# A nanobody against a TonB C-terminal domain-containing protein

The surface this nanobody covers centres on a target loop running between two helical segments, with an exposed backbone and a cluster of aromatic and small nonpolar side chains. Beside it lie a proline-rich stretch from early in the chain and the acidic final residue of the sequence. The target is a TonB C-terminal domain-containing protein from Betaproteobacteria, and the sequence used may be just one domain of it.

Target sequence: MPPLVMPEAEPPRPAVRQPPPVVAKASPAGRPRSWQEEVRRQFGQQQQRGEFYPAEAIARGLQGEVVVLLMLGTDGSVAAARVEQGSGHRLLDDAALNAVRALRSLPADAPRETLLPVRFRLD

Starting nanobody: QLQLVESGGGLVQAGGSMRLSCAASGSTFGYVMGWHRQAPGKQRELVAAINGVGTYYDDSVKGRFTISRDNTKNTVYLQMNSLKVEDTAVYYCARGGPDGFRWGYWGQGTQVTVSS

Folding the sequences together gives this model.
């Protein structure tokens, strides 16, 4: 059974706060990251660039969780992604797909197919 | 402390255009930036917001106002077209604070007056 879940950025995950630079307490140089740690790191970078939580969603107070089916190619690239369970808000569902499709260079231990919850929280 | 300074306000005839600028003393990159306005006797309201994902506009200004930013100048703009008397207000620039989606930093405001 593939690993179940890779949450979005670290809880709590305020969208307007400047998240910590590159995963706080990331393993020291030379130790490989698990694929779950790498996804968290990349989502954190997106949030730090203001490229994760849409400004419209923030303005309207939209929150939720999107479960994305992620399929990886043999080179660690995202081969496909689709929403398996929506948040009830198309804006958040689309943001989750964009975030997942922007993932790159995932480690070899990443499963070829997995369900990835992507959370949008304002608190 | 981060400071936000608005400029570009003034008097304009209805139907006219005006561009507001908001210069930040620090980085705007990665933050939600917004323009708010407050008309006399009314509550302050969010007019437009922008981050790296996209933009938001209040329904009353959609199609007429455009928010943009230049991260190399740490400056946010509000282009206001087809101005109406009801757009008369003090306009405030804001940046998201460190504790979430709350607006943590505010400018002093710039007056926009639209005459008929």
């Amino acid at each position: 059974m593939p690993p179940l879940v890779m949450p979005e950025a670290e809880p709590p995950r305020p969208a307007v706060r400047q998240p910590p630079p590159v995963v706080a307490k990331a393993s020291p140089a030379g130790r490989p990251r698990s694929w779950q740690e790498e996804v968290r790191r990349q989502f954190g970078q997106q949030q730090q660039r203001g490229e994760f939580y849409p400004a419209e969603a923030i303005a309207r107070g939209l929150q939720g969780e999107v479960v994305v089916l992620l399929m990886l190619g043999t080179d660690g690239s995202v081969a496909a992604a689709r929403v398996e369970q929506g948040s009830g808000h198309r804006l958040l569902d689309d943001a989750a797909l964009n975030a997942v499709r922007a993932l790159r260079s995932l480690p070899a231990d990443a499963p070829r197919e997995t369900l990835l919850p992507v959370r949008f929280r304002l608190d | 402390q981060l400071q936000l300074v608005e400029s570009g306000g003034g008097l304009v005839q209805a139907g006219g255009s005006m561009r507001l600028s908001c210069a930040a003393s620090g980085s705007t990159f990665g933050y939600v930036m917004g323009w708010h306005r407050q008309a006399p006797g009314k509550q302050r309201e969010l007019v437009a917001a922008i981050n790296g994902v996209g933009t938001y506009y209040d329904d009353s200004v959609k199609g007429r106002f455009t928010i943009s930013r230049d991260n190399t100048k740490n400056t946010v703009y509000l282009q206001m077209n087809s101005l109406k008397v009801e757009d008369t207000a003090v306009y405030y620039c804001a940046r998201g604070g460190p504790d979430g989606f709350r607006w943590g930093y505010w400018g002093q405001g710039t007056q926009v007056t639209v005459s008929s």

All structures and binding effects described here are inferred by computation, not observed in experiments. Residues are numbered sequentially along each chain, with no antibody numbering scheme. Each design is made from and compared with the reference, meaning the best design so far, which is initially the starting nanobody.

## The CDR3 aromatic contact and the central target loop

Design 1. Binder F101, in CDR3, rests against target P14, V16, Y53, I58 and L122. What does F101Y do?

Prediction: The design ranks far worse, and the binder can no longer be placed reliably. Tyrosine adds only a hydroxyl, so one inference is that, with the rest of the binder as it stands, this largely nonpolar patch accommodates a polar tip poorly.

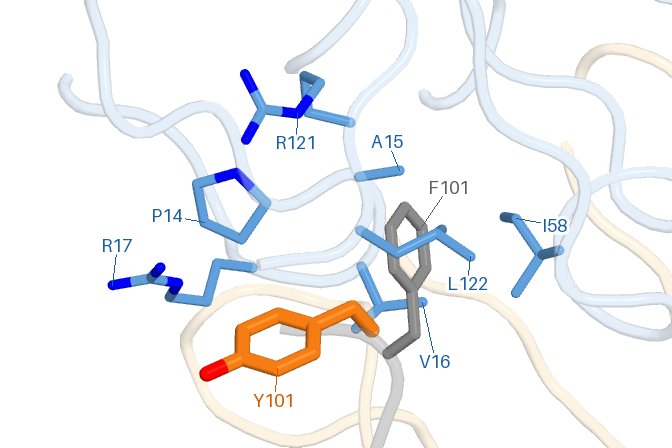
F101Y is shown near target P14, V16, I58 and L122, with the old side chain gray, the new one orange and target residues blue. These views use one predicted model apiece and draw its polar contacts as dashes; only those that persist from model to model count as bonds in the text.

Design 2. Binder G30, in CDR1, brushes target Q47, Q48, R49 and G50, while binder F101 occupies the patch just described. How do G30N and F101Y fare together?

Prediction: Predicted binding is greatly reduced, with no dependable binding geometry. G30N does not rescue F101Y, and its own effect cannot be read from this pair.

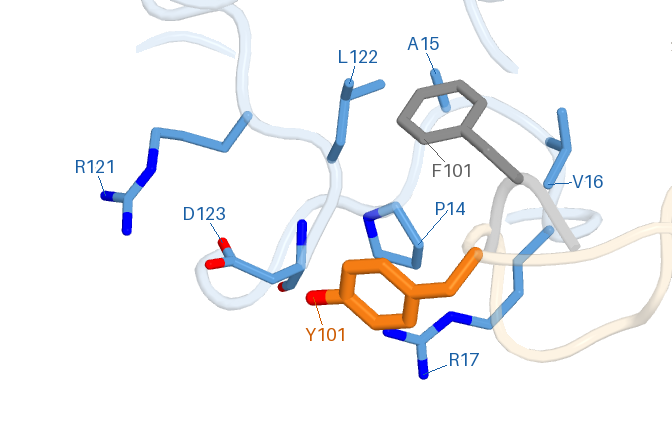
F101Y is shown with target P14, V16, L122 and D123.

Design 3. Binder V53, in CDR2, makes a backbone-to-backbone hydrogen bond with target G50 and lies against target E51, F52, Y53 and P54. What if V53L is combined with G30N, at the glycine bordering target Q47 to G50?

Prediction: The modelled interface deteriorates sharply, leaving no trustworthy contacts to inspect. Both changes add bulk near target G50, but this design alone cannot show which is responsible.

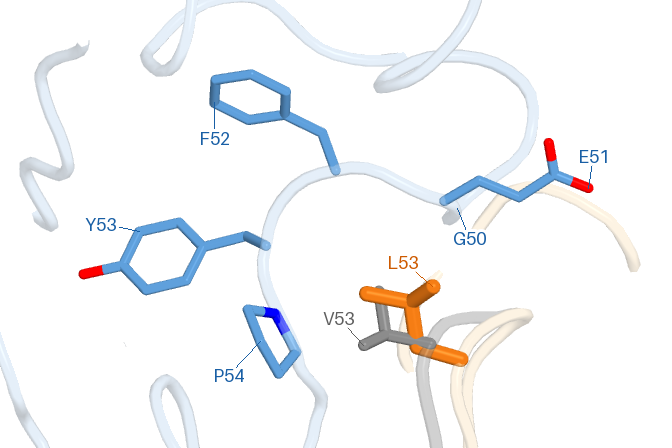
V53L is shown beside the target loop from G50 to P54.

Design 4. Binder Y56, in CDR2, lies across target E56, A59 and R60, and binder D99, in CDR3, grazes target P14. What follows from Y56Q with D99T?

Prediction: The pair ranks far worse and has no settled position on the target. Losing a broad aromatic face against the helix is a plausible cause, although D99T may contribute.

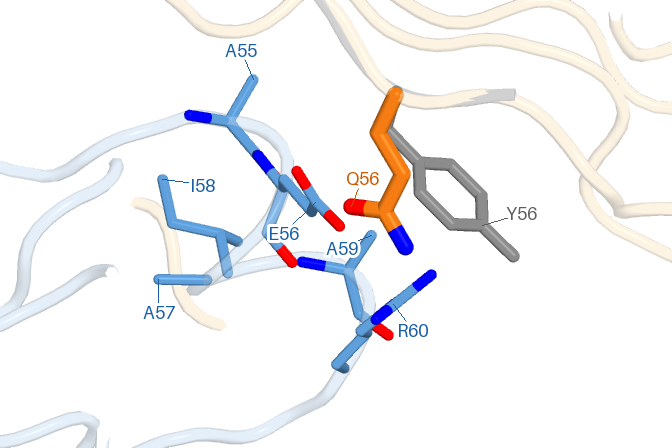
Y56Q is shown against the target helix from A55 to R60.

Design 5. Binder P98, in CDR3, has no lasting contact with the target. What is the effect of P98N?

Prediction: Predicted binding falls steeply, and the placement of the binder becomes uncertain. Direct contacts do not explain this. Proline restricts the backbone, so this version of CDR3 may depend on it for its shape.

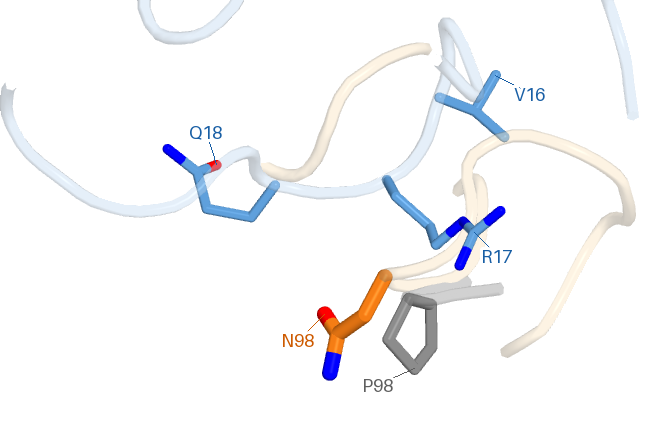
P98N is shown with target V16, R17 and Q18.

## CDR2 and CDR1 along the loop and helices

Design 6. Binder N51, in CDR2, hydrogen-bonds to the backbone of target Y53 and A55 and also sits against A55. How does N51L compare?

Prediction: It ranks far worse, and no convincing complex emerges. Leucine is close to asparagine in size, but its side chain cannot form hydrogen bonds. It would probably cover polar backbone groups on the target while offering them no partner.

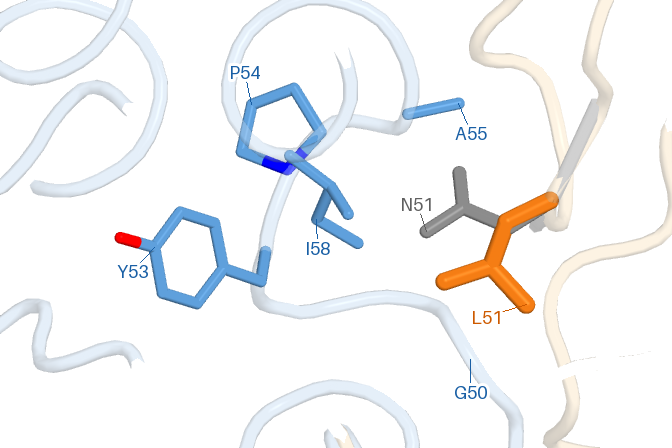
N51L is shown near target Y53, P54 and A55.

Design 7. Binder V53 contacts target E51 through P54 and shares a backbone hydrogen bond with target G50. What does V53L do alone?

Prediction: The modelled interface improves, and this design becomes the reference. Binder L53 keeps the same partners and the backbone bond, while binder F101 gains contact with target Q47. The longer aliphatic side chain probably fits the loop surface more fully. The result also suggests that the loss in design 3 comes from G30N, alone or in combination.

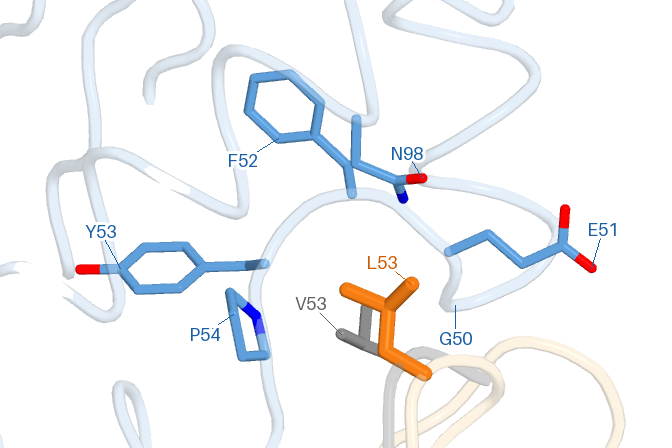
V53L is shown with target G50 through P54 and target N98.

Design 8. Binder I50, in CDR2, makes only glancing contact with target A55. What happens with I50Y?

Prediction: Predicted binding is much reduced relative to the V53L reference, with no clear docking arrangement. So light a contact explains little. The larger ring may crowd the interface or disturb the support for neighbouring binder N51.

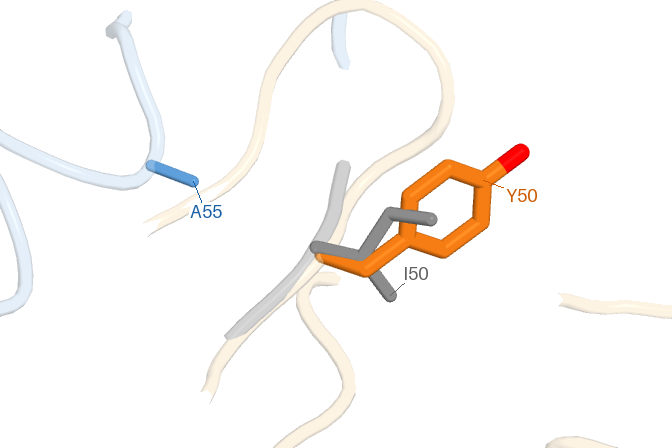
I50Y is shown next to target A55.

Design 9. Binder L53 covers target E51 through P54, with its backbone bonded to target G50. How does L53W fare?

Prediction: This design ranks far worse, and its orientation on the target is unresolved. Taken together, valine, leucine and tryptophan suggest a size limit: the site rewards one extra carbon but seems unable to fit a rigid double ring.

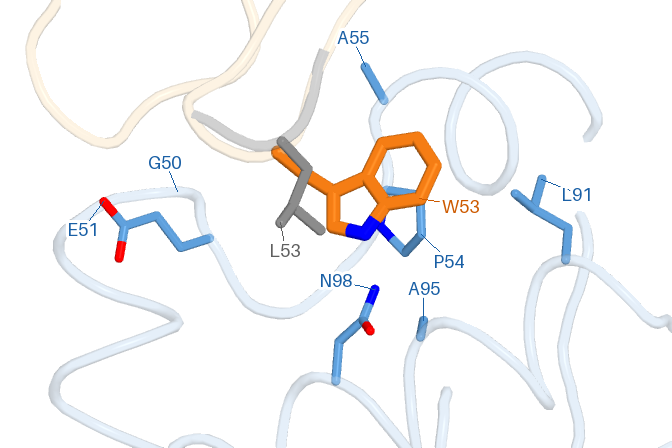
L53W is shown among target E51, P54, L91, A95 and N98.

Design 10. The ring of binder Y56 lies on the helix that carries target E56 and A59. What does Y56D do?

Prediction: The modelled interface deteriorates severely, and the binder finds no reliable seat. Aspartate removes the ring and brings a negative charge near target E56. Since the design containing glutamine here also fares badly, lost aromatic packing is the simplest shared explanation.

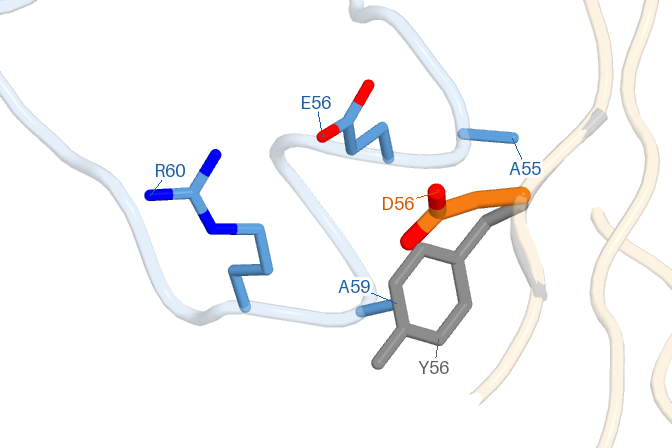
Y56D is shown with target A55, E56, A59 and R60.

Design 11. In CDR1, binder G30 skims target Q47 to G50, and binder V32 just reaches target I58. What comes of G30T with V32A?

Prediction: The combination ranks far worse, without a well-defined complex. Threonine may crowd a spot suited to glycine, and alanine may withdraw nonpolar support near target I58. The two effects cannot be separated.

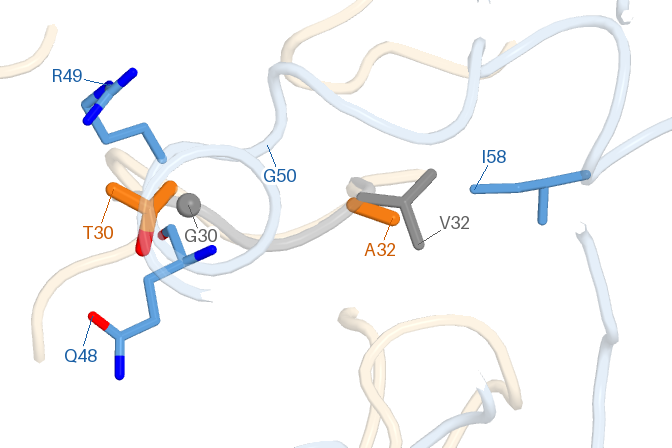
G30T and V32A are shown with target Q48, R49, G50 and I58.

## CDR3 and the contacts around target G50

Design 12. Binder G52, in CDR2, forms a backbone hydrogen bond with target G50, and binder F101 now contacts target Q47, Y53, I58 and L122. What is the result of G52A with F101Y?

Prediction: Predicted binding is improved, and both changes join V53L in the reference. The binder shifts on the target. Its A52 keeps the backbone bond to target G50, its L53 loses that bond, and its Y101 only grazes target P12 and L122.

These sparser contacts do not account for the gain. The shift may give the hydroxyl room that it lacks in design 1, but both G52A and V53L distinguish this binder from that one. Neither new change can take the credit alone.

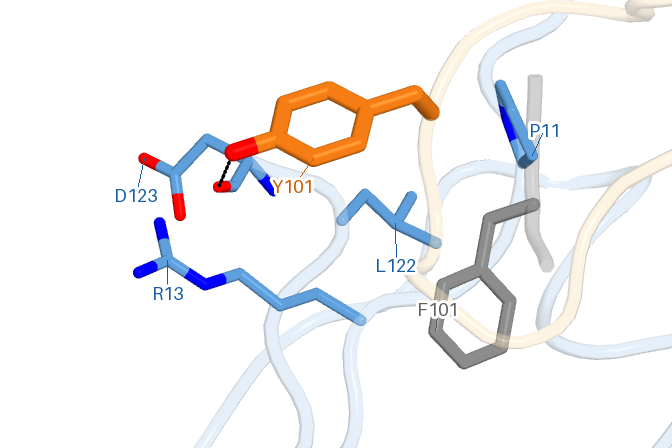
F101Y is shown with target P11, R13, L122 and D123.

Design 13. Binder G30 still lies lightly against target Q47 to G50. What does G30N do as a single change?

Prediction: It ranks far worse, and no binding mode can be trusted. This time the loss belongs to position 30 alone. Every design with asparagine or threonine here fares badly, which suggests a need for the small size or backbone freedom of glycine.

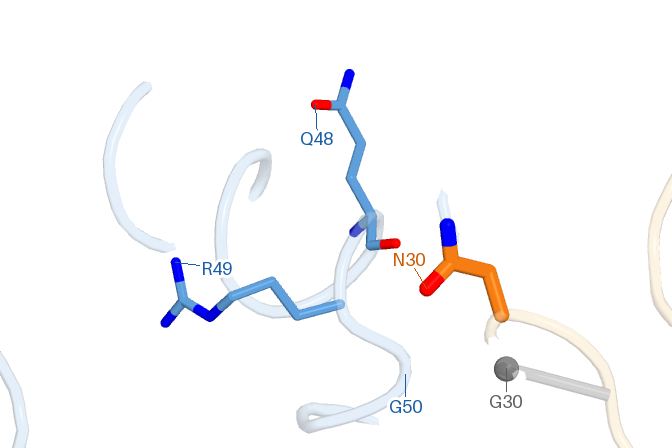
G30N is shown beside target Q48, R49 and G50.

Design 14. In the current reference, binder P98 has a faint contact with target P12. How does P98N fare in this setting?

Prediction: The design ranks better, so P98N is carried forward. The binder moves again, and its N98 has no persistent partner on the target, leaving the gain unexplained by direct contact. The contrast with design 5 suggests that the intervening changes alter which CDR3 shape is useful, and with it the value of a rigid proline.

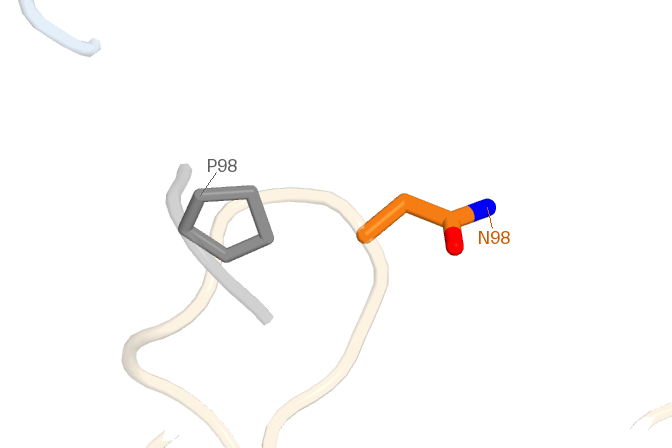
P98N is shown with no target residue close enough to be drawn.

## The target's chain end and the flanks of CDR2

Design 15. Binder G100, in CDR3, makes no consistent contact with the target. What follows from G100N?

Prediction: The modelled interface improves, and G100N enters the reference. Binder N100 itself only brushes target L122 and D123, but the complex rearranges. Binder Y101 gains a backbone-to-backbone hydrogen bond with target L122, and binder R102 gains a salt bridge with target D123. The benefit is probably indirect: replacing a flexible glycine may favor a loop shape that presents its neighbours to the end of the target chain.

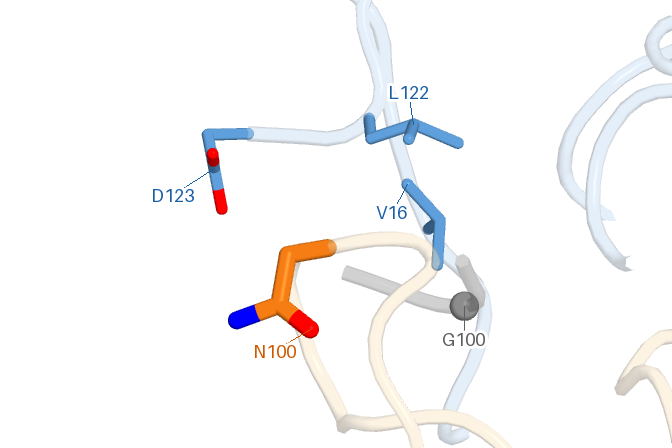
G100N is shown near target V16, L122 and D123.

Design 16. Binder R102, in CDR3, leans on target L122 and pairs with the charge of target D123. What does R102D do?

Prediction: Predicted binding is sharply reduced, and the binder has no assured placement. Aspartate probably turns attraction to target D123 into repulsion, and it lacks the long side chain that arginine lays against target L122.

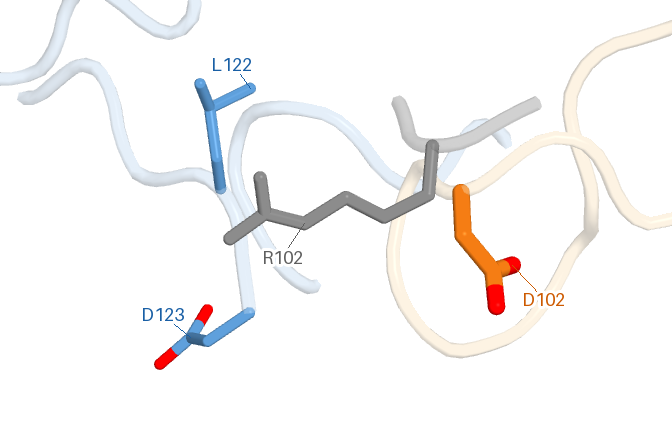
R102D is shown with target L122 and D123.

Design 17. Binder I50 remains in marginal contact with target A55. How does I50Y fare against the present reference?

Prediction: Once more it ranks far worse, with no credible arrangement of the two chains. The same result in two backgrounds suggests a local problem with fitting tyrosine, possibly within the nanobody itself.

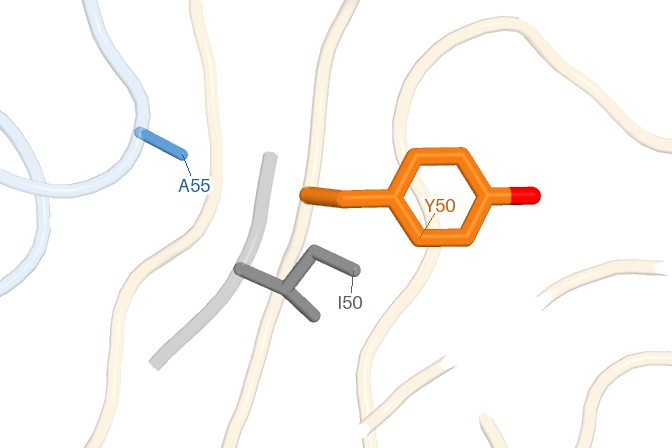
I50Y is shown beside target A55.

Design 18. Binder T55, in CDR2, only skirts target E56. What is the effect of T55Q?

Prediction: Predicted binding is essentially unchanged, and the reference keeps threonine. The binder shifts, and its Q55 holds no steady contact with the target. This side chain probably contributes little to the interface.

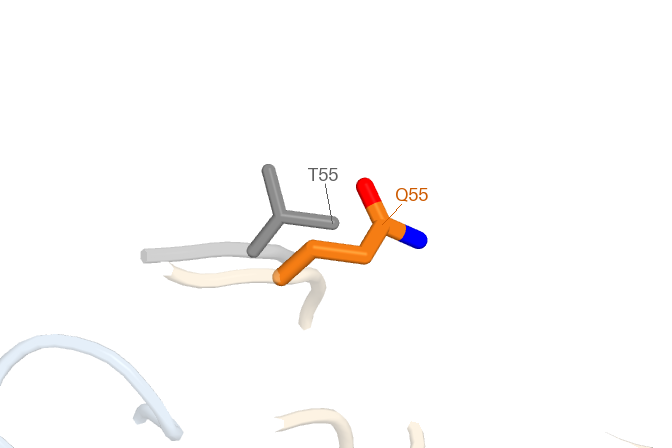
T55Q is shown with no target residue near enough to appear.

## The interface as a whole

The best design overall is design 15, which carries V53L, G52A, F101Y, P98N and G100N. It ranks far better than the starting nanobody, and its interface is predicted with confidence.

Final nanobody: QLQLVESGGGLVQAGGSMRLSCAASGSTFGYVMGWHRQAPGKQRELVAAINALGTYYDDSVKGRFTISRDNTKNTVYLQMNSLKVEDTAVYYCARGGNDNYRWGYWGQGTQVTVSS

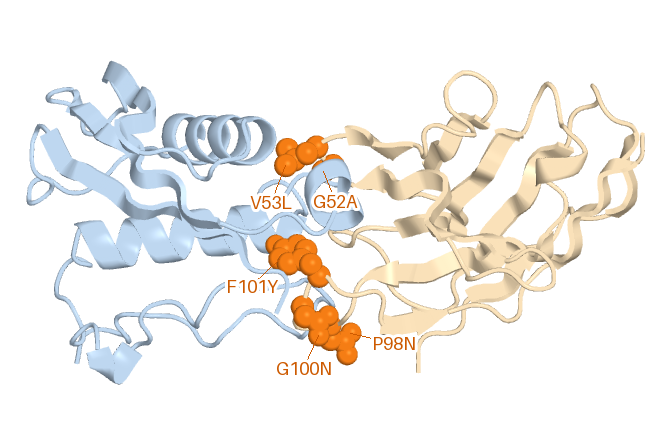
The whole final complex is shown with the target pale blue, the binder pale orange and the side chains that differ from the start as orange spheres.

Along the central loop and the helix after it, the predictions favor a CDR2 that combines polar and nonpolar contacts. Binder N51 supplies an amide for the backbone of target Y53 and A55. Binder L53 lays a medium-sized aliphatic side chain on target E51 through P54, and binder Y56 sets an aromatic face against target E56 and A59.

At the end of the target chain, they favor a long, positive side chain at binder position 102, contacting target L122 and pairing with target D123. Binder Y101 ends up with its ring against target Y53, I58 and L122 and its backbone bonded to that of L122. This arrangement depends on context. Tyrosine at binder position 101 is favored only in designs that also carry A52 and L53, asparagine at 98 only after those changes, and asparagine at 100 is tested only on top of them all.

CDR1 and the framework complete the modelled interface, although none of the following residues is changed in isolation. Binder F29 meets target R49, binder V32 meets target I58, and binder L46 meets target A59. Binder Y31 covers target R13 to A15 and hydrogen-bonds to the backbone of A15.

On the binder, the predictions favor keeping glycine at 30 and avoiding tyrosine at 50, a nonpolar replacement such as leucine at 51, a side chain as large as tryptophan at 53, and a negative charge at 56 or 102.